Side-chain replacements in a minibinder against a DUF4738 protein

The target is a DUF4738 domain-containing protein from Bacteroidales. Its modelled binding site spans several strands and nearby loops and helices, mixing charged, aromatic and aliphatic side chains.

Target sequence: MKLHTAIMCGLLLGLFSACGDEKKAAGSDAETRIYSKDTASAVQKMNKYHYSDQIKWGSRSVTYQVDRHSVDSLPLVTDDAGTKYADNVITLTVNQGDRQLFQKTFYKRSFKEYMERDFYEHAILEGMAFDKVKDGNLCFAVSVSYPMSDLYIPLVITLRPDGSYDVAKDLVLDNVVETLDTTSAE

Starting sequence of the 87-residue helical minibinder: EEEEEREILFEYIYRRLLILQQSMQGASGEARELAAELLSVYQEAEDDEELIEEAMELLEQLSPYISPDRRDRLRMMFQRAKFLISQ

The predicted pose of the binder on its target:
């Protein structure tokens, strides 16, 4: 079964509305990295983002929003080269019209139980994206990763219509990540 | 077996592209458009080698906007996907 085929219709509509044409790169490397350096310090920070889209949730039409921004008050992460990175927070909001059905701000510590201490101390909360509706629930992919790297732990947030949610590590995808990491390290 | 490995790898790539596309919302318009097109082409591709190659070309165009480690790992995953399709 092709698990992801039906989901993308909603994302496609959101993508077309999000297109901006006034920020054309002028041949410089102005957008060569997701991170920006704080001029007052050597701390690397991921760019702030806001994503919003409308999806069908059973008979409802809901809008979800994902907002990520770096937070200076969180512990800095230091990589092997000594580079320091700010961590992020991500706020997930789900509305039906003007009625708020869900809102929560997630931190790296929200996912601490799904990783070993060494990984936790060197990773940041990287991203969150809507995946699909499954069994009547909204599923959001979450990534906690080493900064500037594709070494990450794949997590899923499952949001139920009553506003309850749970978090799980995707054990199948996590195994693929470990296999690819081992192969490339050779 | 081999078909199951292919389906798992394809889902893994999809999840990475989905996160990447969302992360690019804070980037330049070019990076956002490239990431969105890459995800769209990849979803259409399924077992079509020509569309996988088009996705790989889009990944190369996205390279200036992502870290070398992410680029290299995504490139490796796409090459593996193409290999599995050719089986």

All structures and outcomes here come from computational prediction, and none is a laboratory measurement. Each round makes replacements in the best binder so far, called the parent sequence, and is compared with it.

Round 1 makes R16M in helix 1, which is predicted to weaken binding. The parent's arginine forms salt bridges with target E126 and D150, hydrogen bonds to target S143 and rests against target Y152. Methionine cannot supply those charge pairs, a plausible cause of the loss, although the variant cannot be placed reliably and its contacts are unknown. R16 stays.

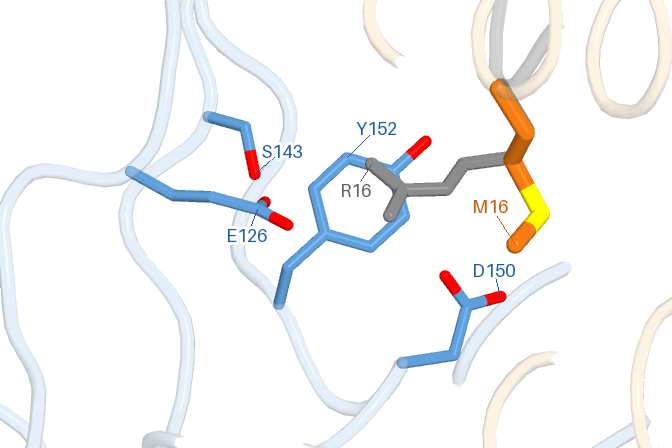
R16M, with the variant overlaid on the earlier pose, showing the old side chain in gray, the new one in orange and target E126, S143, D150 and Y152 in blue. Here and below, any dashes link polar atoms that lie close in one sampled model; the text follows the consensus of the predictions, so the two can differ.

In round 2, Q21R+R80I gives a predicted gain. Binder position 21 only grazes target Y51 with either side chain. In helix 4, R80 has no stable partner, whereas I80 lies against target V176 and L180, a nonpolar patch suited to isoleucine. The binder also shifts, bringing its Q22 against target Y49 and into a hydrogen bond with the backbone of target M128. Neither replacement is tested alone, so the credit belongs to the pair, and both enter the parent sequence.

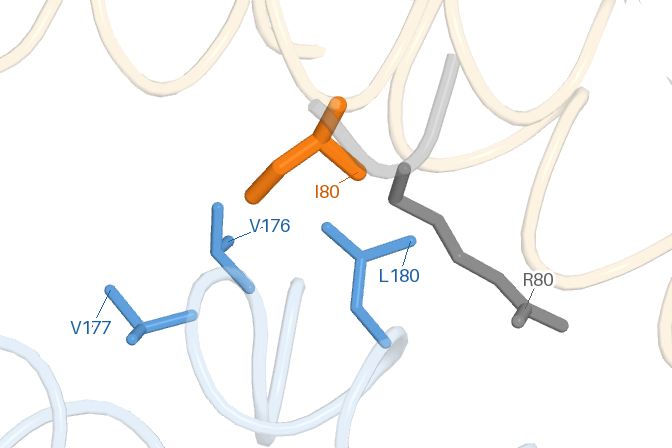
R80I beside target V176, V177 and L180.

Round 3 tries R16V, and the variant ranks worse. Valine merely brushes target Y152, giving up the salt bridges to target E126 and D150 and the hydrogen bond to target S143. Together with the methionine result, this suggests that the position needs a long, polar side chain. The parent sequence is kept.

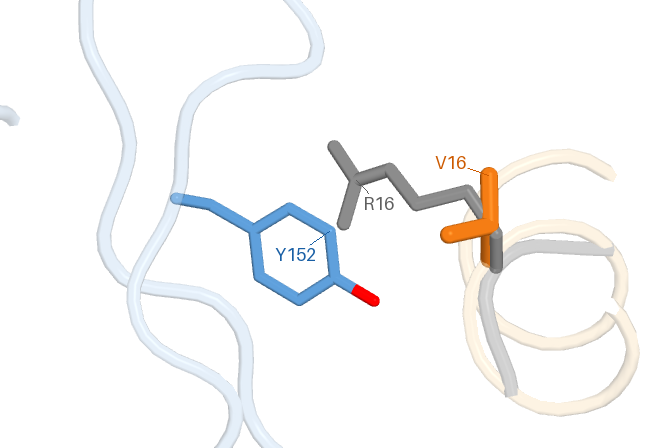
R16V near target Y152, with the old binder overlaid on the new pose.

With D69I in round 4, predicted binding is essentially unchanged. The aspartate in helix 4 touches and hydrogen bonds to target S149, while isoleucine finds no lasting contact. That bond appears dispensable, or is offset as the binder shifts. The replacement is not adopted.

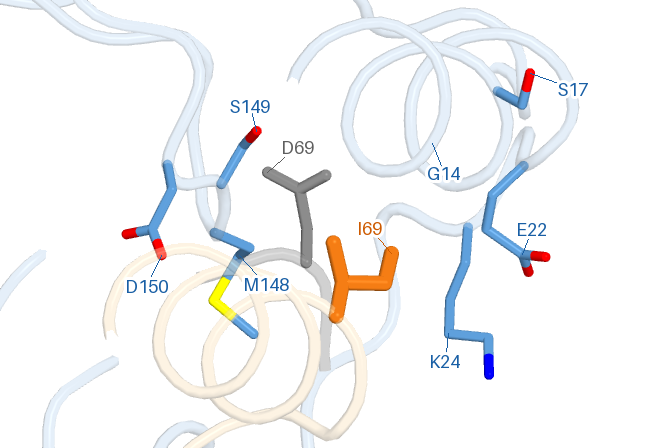
D69I with nearby target residues, including M148, S149 and D150.

Round 5 introduces Q22N in helix 1 and yields a large predicted gain. Both amides sit against target Y49, Y51 and A129 and hydrogen bond to the backbone of target M128, so the local contacts do not explain the difference. Asparagine is one methylene shorter and may let the helix settle differently while keeping that bond. In the shifted pose, binder Y12 gains a hydrogen bond to target Y152 and binder R15 packs against target D131, although binder R70 loses its salt bridge to target D150. N22 is carried forward.

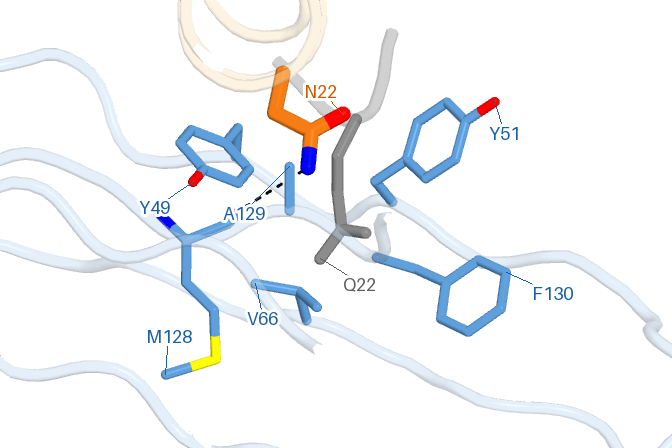
Q22N among target Y49, Y51, V66, M128, A129 and F130.

M77N, in round 6, ranks level with the parent sequence. The methionine in helix 4 leans on target L173, and the shorter, polar asparagine has no consistent partner. This nonpolar contact seems to contribute little, and the parent stands.

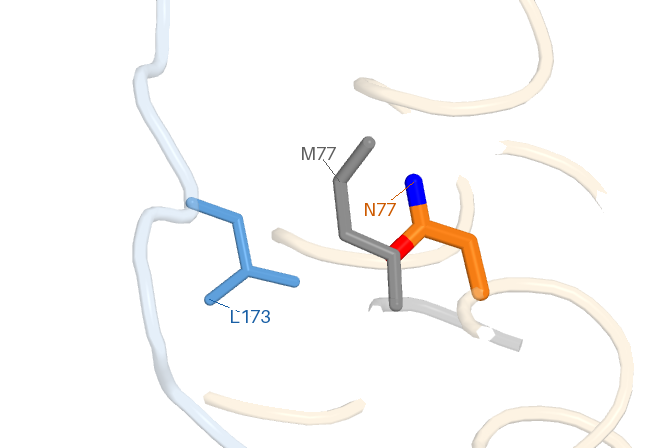
M77N beside target L173.

Round 7 combines E30L+L34M, with no appreciable change in predicted binding. Both positions lie in helix 2, and neither engages the target before or after replacement, which fits the neutral result. Neither replacement is retained.

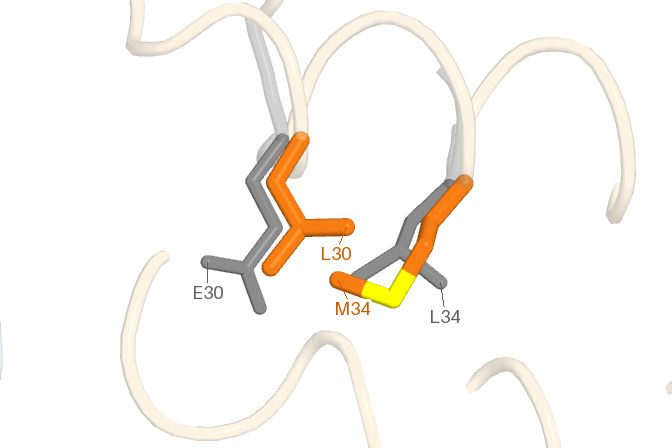
E30L+L34M, with the old binder overlaid on the new pose and no target residue close enough to draw.

Round 8 tests E30N, which also ranks about the same. Like glutamate and leucine, asparagine makes no sustained target contact here, so charge and polarity at this position appear to matter little. The binder keeps E30.

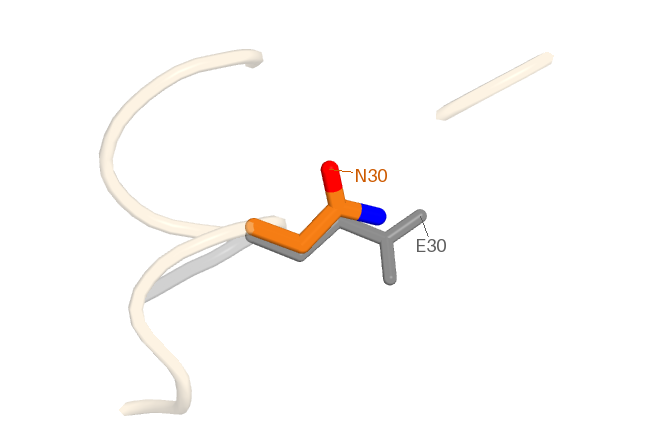
E30N, with the old binder overlaid on the new pose and no target residue within drawing range.

In round 9, Q25R reduces predicted binding. The glutamine in helix 1 lies against both target Y49 and Y51. Arginine keeps the latter contact and adds a hydrogen bond to the backbone of target H50, but leaves target Y49. As the pose moves, binder Y12 also loses its hydrogen bond to target Y152. The new bond apparently does not repay these losses, and Q25 remains.

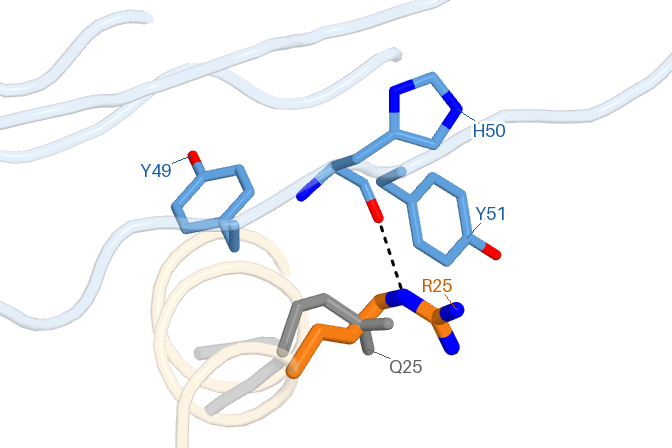
Q25R with target Y49, H50 and Y51, the old binder overlaid on the new pose.

Round 10 makes L84V and leaves predicted binding about where it was. The leucine in helix 4 reaches target L180, which the shorter valine does not. This contact seems peripheral, and the parent sequence is unchanged.

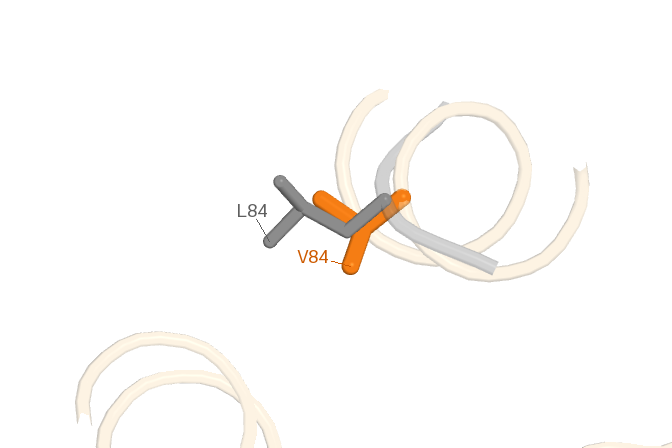
L84V, with the old binder overlaid on the new pose and no target residue near enough to show.

R70K, in round 11, is predicted to strengthen binding. The arginine in helix 4 forms a salt bridge with target E126 and a hydrogen bond to the backbone of target S149. Lysine preserves both, adds a hydrogen bond to target S145 and packs against target S149. Its compact charged tip may fit this polar spot better than the broad guanidinium group does. K70 joins the parent sequence.

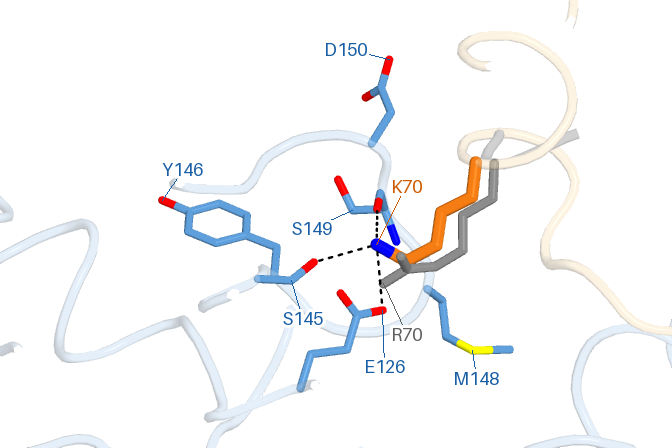
R70K among target E126, S145, Y146, M148, S149 and D150.

Round 12 pairs R73N+F83R in helix 4, for neither a predicted gain nor a loss. Binder N73 still touches target D150 but lacks arginine's salt bridge to it. Binder R83 just skims target L180, where F83 has no regular contact. The salt bridge may be expendable, though the paired change could mask a cost. The pair is set aside.

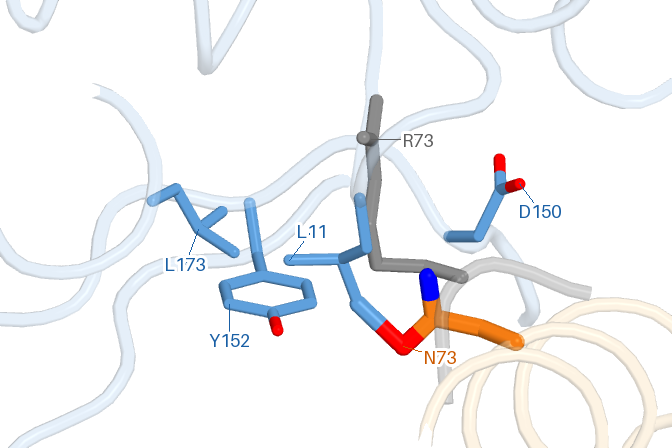
R73N with target L11, D150, Y152 and L173.

In round 13, Y12K+M77Y ranks alongside the parent sequence. Binder Y12 hydrogen bonds to target Y152 and packs against it and target L173. Lysine trades these contacts for a salt bridge with target D170 and a hydrogen bond to the backbone of target L171. Binder Y77 meets target V177, whereas M77 has no stable contact in this parent. The gains and losses may cancel, and neither replacement is kept.

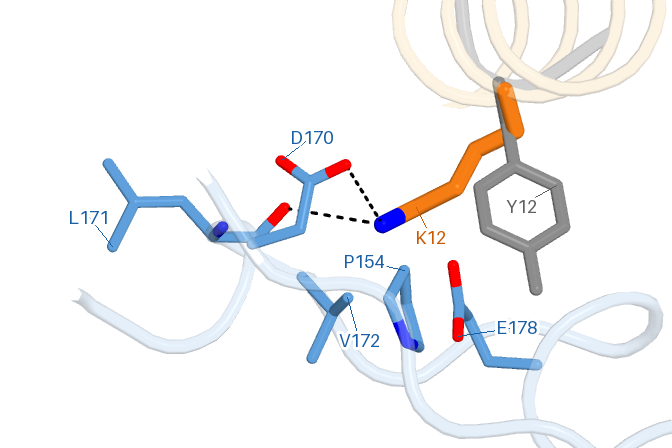
Y12K with target P154, D170, L171, V172 and E178, the old binder overlaid on the new pose.

Round 14 applies P68V+I80M in helix 4, and predicted binding is effectively unchanged. Binder position 68 does not engage the target with either residue, while M80 loses the contact that I80 makes with target L180. That contact therefore seems inessential in this setting. The parent sequence stands.

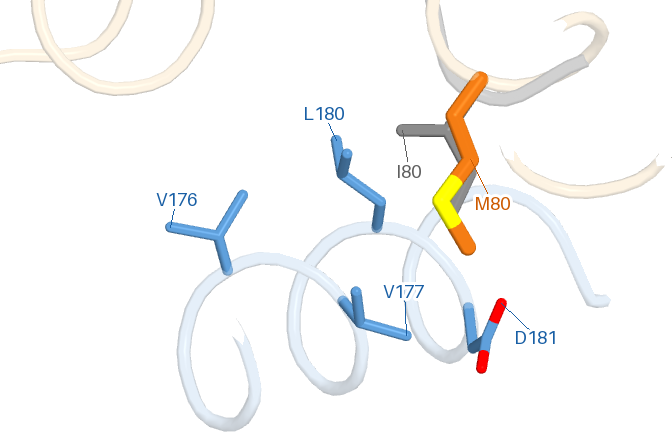
I80M near target V176, V177, L180 and D181.

Round 15 makes K70W, a predicted loss. Tryptophan retains the hydrogen bond to the backbone of target S149, but gives up packing on that residue, the salt bridge to target E126 and the hydrogen bond to target S145. A bulky neutral ring appears less suited than lysine to this acidic, polar spot, so K70 stays.

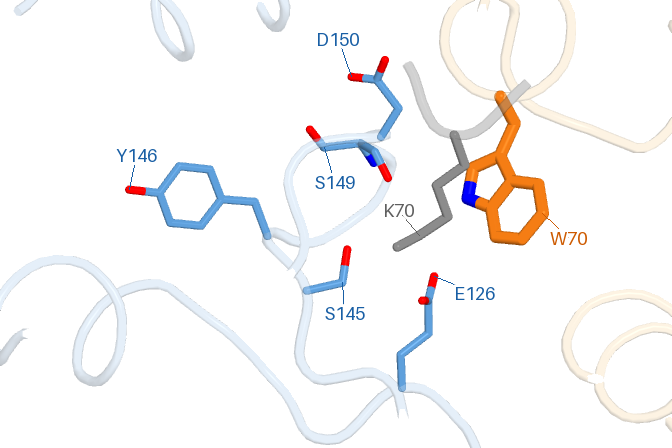
K70W among target E126, S145, Y146, S149 and D150.

The best design overall is the round 11 variant, which carries Q21R+Q22N+R70K+R80I. It ranks far better than the start, and its interface is predicted with confidence.

Final sequence: EEEEEREILFEYIYRRLLILRNSMQGASGEARELAAELLSVYQEAEDDEELIEEAMELLEQLSPYISPDKRDRLRMMFQIAKFLISQ

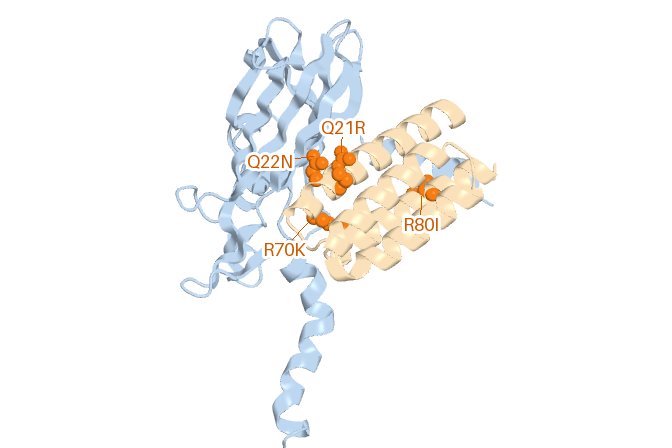
The whole final complex, with the target in pale blue, the binder in pale orange and the side chains that differ from the start as orange spheres.

Against this target, the predictions favor an interface carried by binder helices 1 and 4. In helix 1, they favor a short amide at position 22, against target Y49, Y51 and A129 and bonded to the backbone of target M128, and glutamine over arginine at position 25. Binder L18 and I19 supply nonpolar packing on the strands, while binder R15 pairs with target D131 and D170 and binder E11 with target K132, though none of these four is varied. Binder position 16 favors arginine, even though its partner in the final pose is target Y152 and its early salt bridges are gone.

In helix 4, the predictions favor lysine at position 70, where it reaches target E126, S145 and S149. Isoleucine at binder position 80 suits the nonpolar surface at target L180, but its benefit is seen only together with R21. The replacements tried at binder positions 12, 30, 34, 68, 69, 73, 77, 83 and 84, several only in pairs, make little predicted difference. The changes to avoid are nonpolar residues such as methionine or valine at binder position 16, arginine at 25 and tryptophan at 70.